Target, a type II toxin-antitoxin system RelE/ParE family toxin from Clostridium: MQNTITYSPHYNKKINKIFDDLECISTARMARFLKSYINAIETITIYANSSSNPNEKRLQMLNYKFKFFDEYVLIYRISNSNIIKMRDIYSQNENYQEYI

Starting design, a 90-residue helical minibinder: PTREERVKAAVEIHIEIVDGTGVPSRPTLEFQRSYAGNIGNLIRSVQETARRRGATEEDERLIRESVVLYEGLLRKLDALKARVDAAEAQ

Backbone model:
Amino acid sequence: MQNTITYSPHYNKKINKIFDDLECISTARMARFLKSYINAIETITIYANSSSNPNEKRLQMLNYKFKFFDEYVLIYRISNSNIIKMRDIYSQNENYQEYI
Amino acid sequence: PTREERVKAAVEIHIEIVDGTGVPSRPTLEFQRSYAGNIGNLIRSVQETARRRGATEEDERLIRESVVLYEGLLRKLDALKARVDAAEAQ
Repeated sequence: MQNTITYSPHYNKKINKIFDDLECISTARMARFLKSYINAIETITIYANSSSNPNEKRLQMLNYKFKFFDEYVLIYRISNSNIIKMRDIYSQNENYQEYI
Repeated sequence: PTREERVKAAVEIHIEIVDGTGVPSRPTLEFQRSYAGNIGNLIRSVQETARRRGATEEDERLIRESVVLYEGLLRKLDALKARVDAAEAQ
């Protein structure tokens, strides 16, 4: 049974902001991000459970996972039925576990 | 780089990625098709600005090249979709 991905409105707003910001910096930087992001989506789809676990027990019990790619971290949750719910994205330099 | 140069580069980058992807999962394909839609919107925006305000000969050439590349990208994505559909049918 193949995994599916859903995207929260919050996630879509965040990812589009990142696209816009990187495109303004340089074409090369955007290319690096895009290649890494596409690979991250593919990896999450195939190996959803292999990503990092959060430190907080509450988030662990809710099946949250952290996927690191490029200079960012994807935050997603695995549902009971092969559904991967993309929740948020942060720079790795942020205190992202404190904001969740 | 100018906006016209960036749009052409964006199309070229996406073509390179699609050529290197193989047969992706359905979620990866859906993202690539969605992102191609964003590129299409950028091309239309650049075309509209050129129509309203004029463009240099160089900028018009870049726009025409971007359109040709984009049509190729869409054909590649359609072919990729067919491969994903076939893989899921097995």

The site was a largely helical face of the toxin with a hydrophobic center and charged edges. From binder helix 1, Ala9 met target Thr27, Ile13 met Thr27 and Ala31, and Ile17 lay against Leu34, Lys35 and Ile38. Salt bridges flanked this row, joining binder Arg6 to target Glu23 and binder Glu16 to target Lys35. From helix 2, Phe31 sat among target Phe19, Leu34, Tyr37 and Ile38, while Tyr35 covered Phe19, Met30 and Leu34. Binder Ser25 and Thr28 hydrogen-bonded to target Glu42, and binder Pro27 rested on target Ile5 and Thr45.

Binding was never measured, and every structure and effect described here is a computational prediction. Each mutant carried substitutions in the binder and was built from, and compared with, the best design so far, called the incumbent.

I13W+Q32I+Y35W was computed to be strongly unfavorable. No reliable complex emerged, so the new contacts were unknown. Tryptophan may have been too bulky for the places where Ile13 and Tyr35 had fitted against the target helix, though no substitution was tested alone.

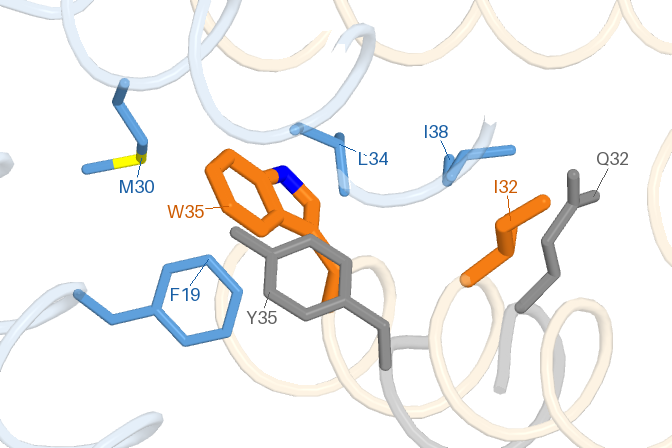
Y35W and Q32I near target Phe19, Met30, Leu34 and Ile38, with old side chains gray, new ones orange and target residues blue. These views use one predicted model apiece and draw its polar contacts as dashes; only those that persist from model to model count as bonds in the text.

With A9L+I17L+F31Y, predicted affinity decreased sharply, and the binder could not be placed with confidence. These substitutions look mild, but all altered close hydrophobic contacts. Extra bulk by target Thr27, different branching at position 17 or a hydroxyl buried at position 31 could each have spoiled the fit.

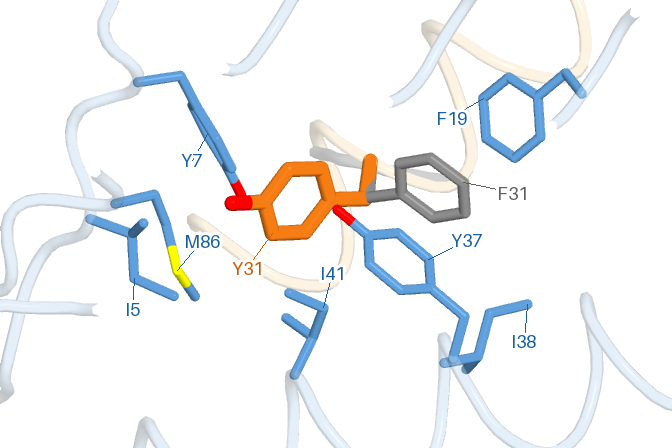
F31Y laid onto the incumbent's pose, among target Phe19, Tyr37, Ile38 and Ile41.

A10Q+S25T left predicted affinity about the same and was not kept. The binder adopted a different pose, in which Thr25 lacked the hydrogen bonds that Ser25 had made from its loop to target Glu42. Position 10, in helix 1, made no lasting contact before or after. The contacts did not explain why the outcome was level.

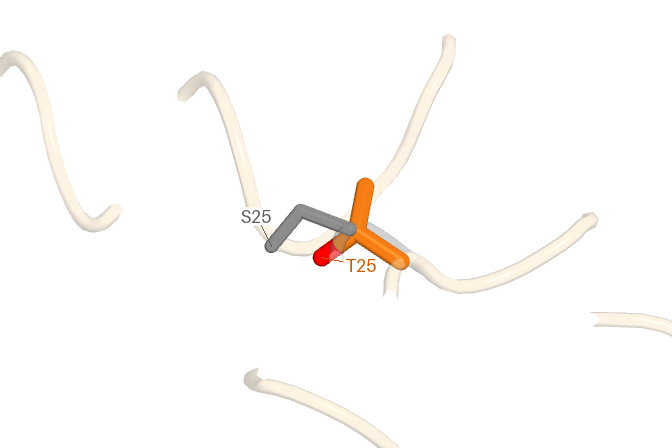
S25T with the old binder laid onto the new pose, and no target residue near enough to draw.

Predicted affinity decreased for I13V+I17V+F31D. The pose changed, neither valine kept the contacts of its isoleucine, and Asp31 lay against target Thr6, away from the cluster that had held Phe31. Burying a carboxylate is costly, and that cost, together with the shorter side chains, probably disfavored the original placement.

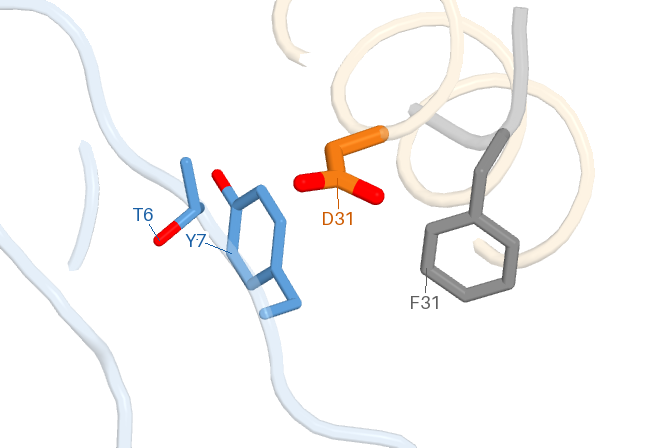
F31D near target Thr6 and Tyr7, with the old binder laid onto the new pose.

E16F+I17L+P27D brought a large decrease in predicted affinity and gave no dependable pose. Phenylalanine could not replace the salt bridge from Glu16 to target Lys35. Aspartate put a charge where the proline ring had met target Ile5 and Thr45, which may have added to the loss.

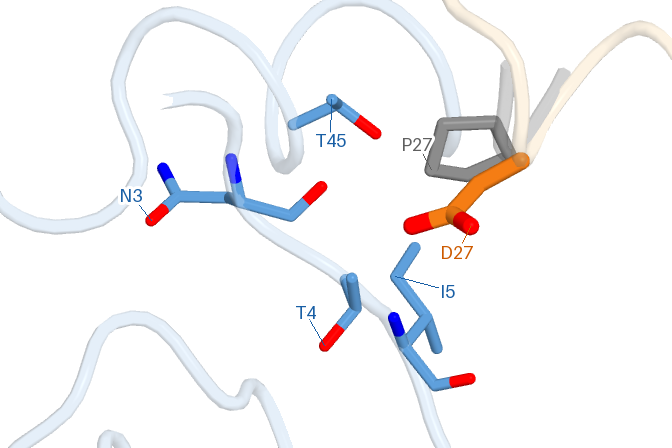
P27D laid onto the incumbent's pose, beside target Asn3, Thr4, Ile5 and Thr45.

Q32M+R53N+G72D was computed to be favorable and became the incumbent. Met32, in helix 2, only grazed target Ile38, as the glutamine had. Positions 53 in helix 2 and 72 in helix 3 stayed out of steady contact, but binder Phe31 now also reached target Ile41. The substitutions may have subtly changed how the helices sat, although none could be credited individually.

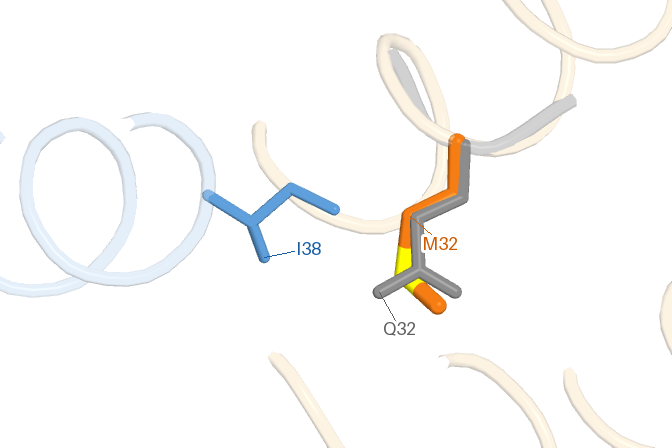
Q32M beside target Ile38.

For P24H+P27E+E88S, predicted affinity decreased steeply, with no trustworthy placement of the binder. Pro24 in the loop had only brushed target Glu42, and Glu88 in helix 3 had brushed target Gln2. Losing two prolines may have loosened the turn into helix 2, and position 27 again presented an acid to target Ile5.

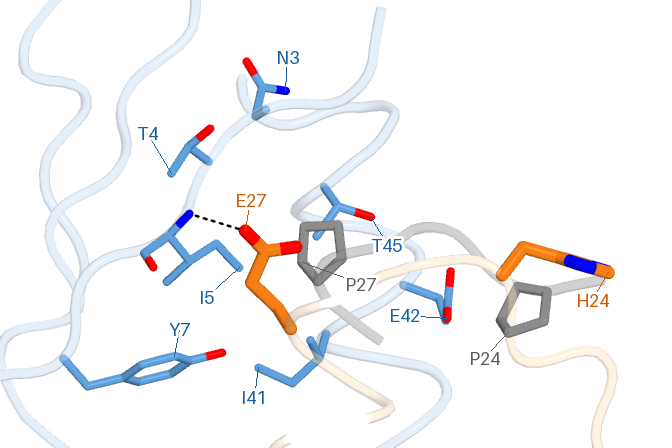
P27E and P24H near target Ile5, Ile41, Glu42 and Thr45.

Predicted affinity increased with S25T+E71N, and both substitutions were carried forward. Thr25 preserved the serine's hydrogen bonds to target Glu42 and its contact with Thr45, and added packing against Glu42 and Ile46. Threonine retains a hydroxyl while supplying a methyl group, a plausible source of the gain since position 71 in helix 3 made no stable contact. S25T had brought no gain alongside A10Q in the starting design, so any benefit seemed to depend on context.

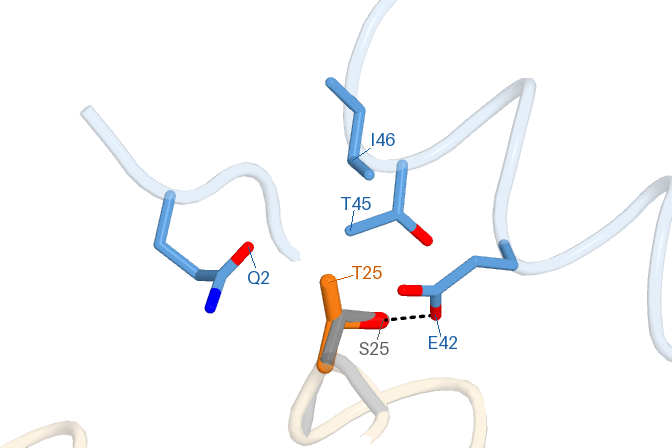
S25T among target Gln2, Glu42, Thr45 and Ile46.

E4T+A10Q+D85E increased predicted affinity and took over as the incumbent. Gln10 reached target Glu23, which alanine had not, and the salt bridge from binder Arg6 to Glu23, seen in the starting design, was regained. Binder Phe31 lost its contact with Ile41, while positions 4 and 85 remained off the interface. Better engagement of Glu23 was a likely, though not isolated, cause.

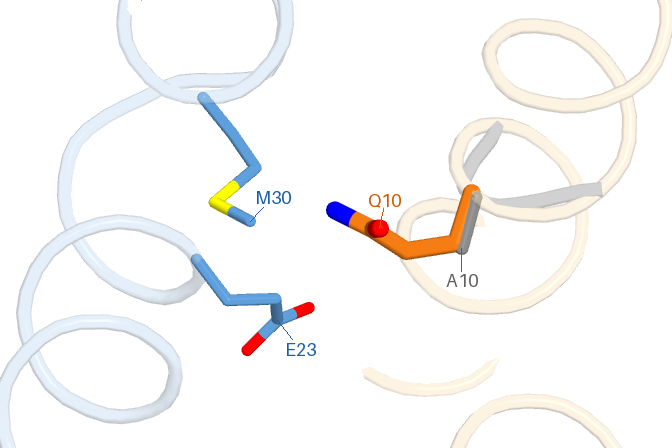
A10Q near target Glu23 and Met30.

R6M+I17A+F31L was computed to be highly unfavorable, and its pose was uncertain. It removed the charge that paired with target Glu23 and shrank two side chains lying over target Leu34 and Ile38, probably weakening the edge and center together.

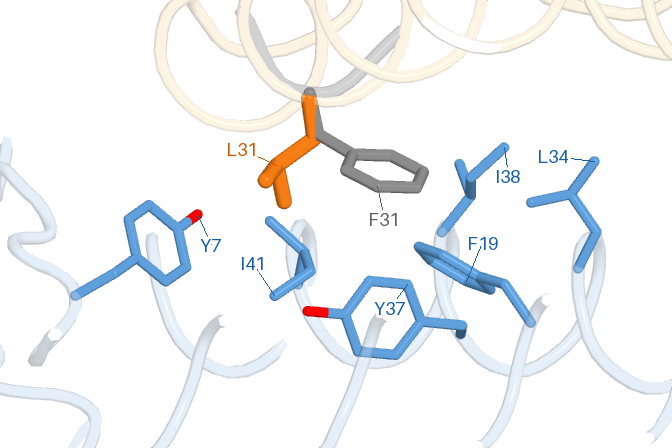
F31L laid onto the incumbent's pose, among target Phe19, Leu34, Tyr37 and Ile38.

R6A+P24F+E88I decreased predicted affinity greatly. Ala6 lost both the packing and the salt bridge with target Glu23. Phe24 and Ile88 made only glancing contacts, although binder Met32 settled against target Ile38. The missing charge pair was the clearest suspect, and extra hydrophobic bulk at the rim did not compensate.

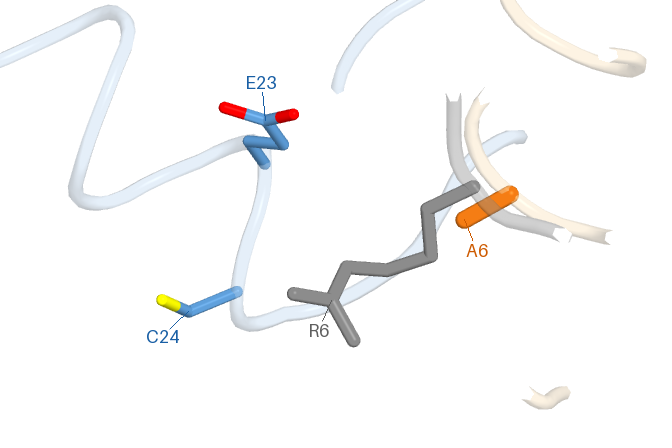
R6A near target Glu23 and Cys24.

The mutant Q10Y+Y35K+E88V was computed to be very unfavorable. Tyr10 spread over target Glu23, Thr27 and Met30, but Lys35 merely skimmed Phe19 and gave up Met30 and Leu34. Val88 made no steady contact, and binder Thr28 lost its hydrogen bond to the Glu42 backbone. Replacing an aromatic ring with a charge over a hydrophobic patch probably outweighed the added contacts.

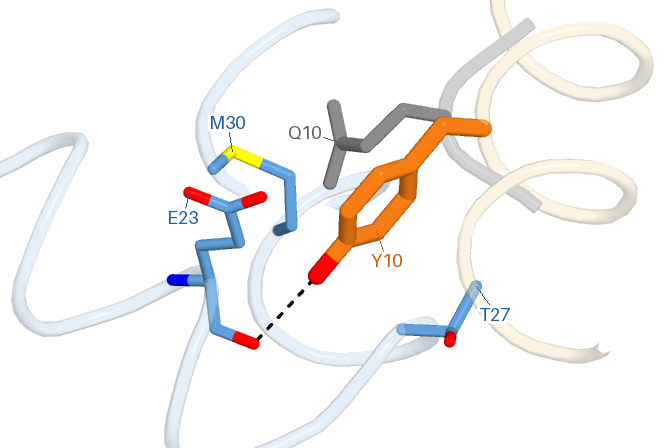
Q10Y beside target Glu23, Thr27 and Met30.

With R6Y+E16D came a large decrease in predicted affinity. Tyr6 lay against target Glu23 and Thr27 but could not form a salt bridge, whereas Asp16 kept the one to target Lys35. Binder Gln10 also lost touch with Glu23, and Tyr35 with Met30. This suggested that packing at position 6 was no substitute for charge, though the shorter acid may have contributed.

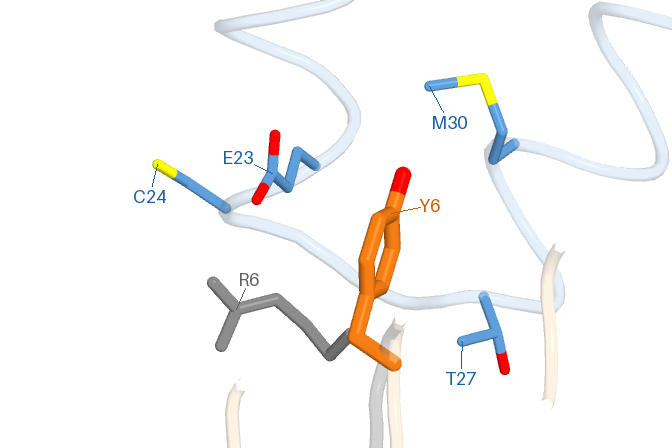
R6Y near target Glu23, Cys24, Thr27 and Met30.

R6S+R26H+Y35L was computed to be strongly unfavorable, and the binder shifted to another pose. Ser6 only grazed target Tyr99, His26 in helix 2 lost the arginine's faint contact with target Gln2, and Leu35 met target Ile41 instead of the tyrosine's patch. Losing the salt bridge and the ring together probably left too little to hold the original arrangement.

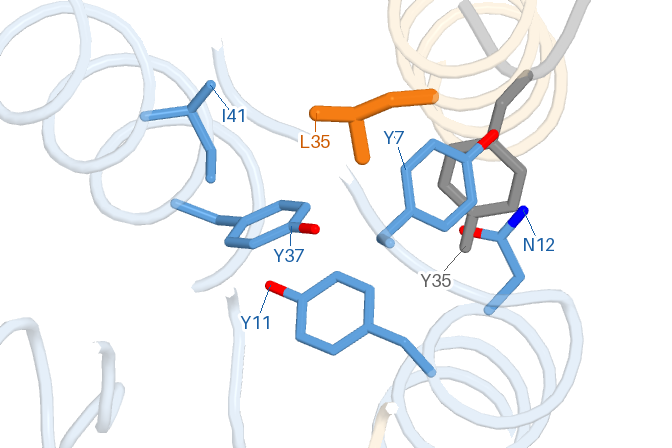
Y35L near target Tyr7, Tyr11, Tyr37 and Ile41, with the old binder laid onto the new pose.

After Q10G+I13P+E16R, predicted affinity decreased sharply. In the altered pose, Gly10 and Arg16 had no lasting partners, and Pro13 had left target Thr27 and Ala31 for marginal contact with Asn80 and Asn82. Glycine and proline probably destabilized helix 1, and arginine would have faced a like charge in target Lys35.

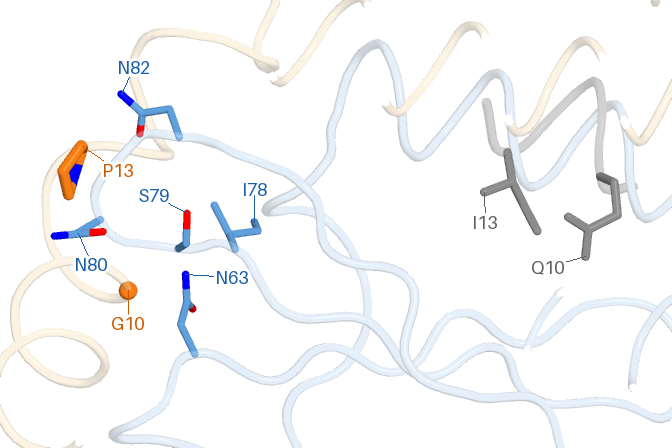
I13P and Q10G near target Ile78, Asn80 and Asn82, with the old binder laid onto the new pose.

A9V+F31L+N38D was computed to be highly unfavorable and yielded no credible complex. Leucine may have filled the Phe31 site poorly, valine may have crowded target Thr27, and aspartate added a charge where Asn38 of helix 2 had lightly touched target Asn16 and Phe19.

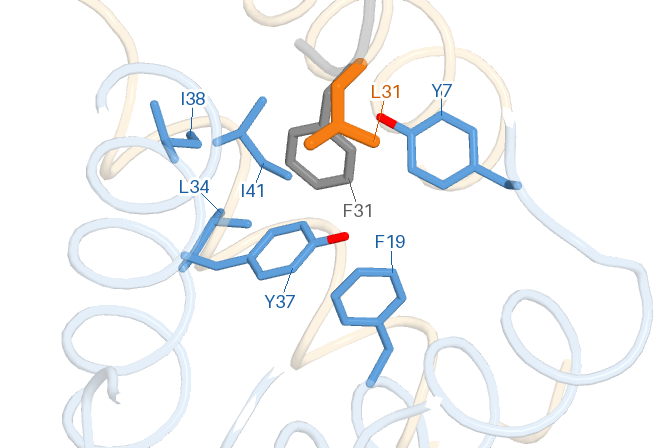
F31L laid onto the incumbent's pose, with target Tyr7, Phe19, Leu34, Tyr37, Ile38 and Ile41.

The best design combined Q32M+R53N+G72D, S25T+E71N and E4T+A10Q+D85E. Its modelled interface was confident, and its predicted affinity was far above that of the starting design.

Final sequence: PTRTERVKAQVEIHIEIVDGTGVPTRPTLEFMRSYAGNIGNLIRSVQETARRNGATEEDERLIRESVVLYNDLLRKLDALKARVEAAEAQ

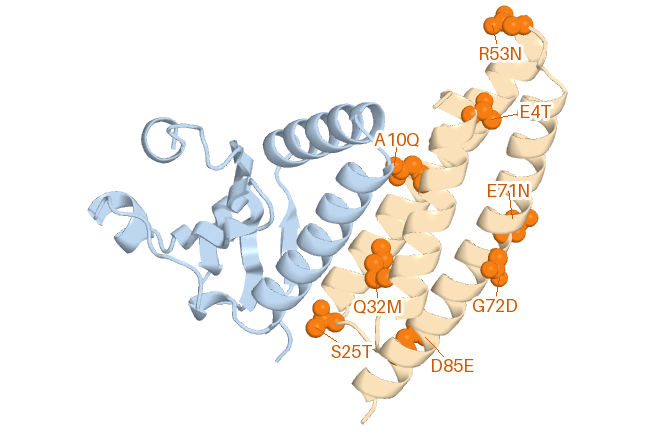
The final complex, with the target pale blue, the binder pale orange and side chains that differ from the start as orange spheres.

The predictions favored a binder that covered the target's hydrophobic center with isoleucines at 13 and 17, Phe31 and Tyr35, supported by a small Ala9 and a rigid Pro27. Around that center they favored complementary polar groups: Arg6 and Gln10 at target Glu23, Glu16 at target Lys35, and the hydroxyls of Thr25 and Thr28 at target Glu42. They disfavored mutants that removed the positive charge at 6, put charges at 27, 31 or 35, resized the central hydrophobic side chains or placed helix breakers in helix 1. Because substitutions always came in groups, these preferences remained inferences, but every predicted gain left the central residues intact and changed only the rim or positions beyond it.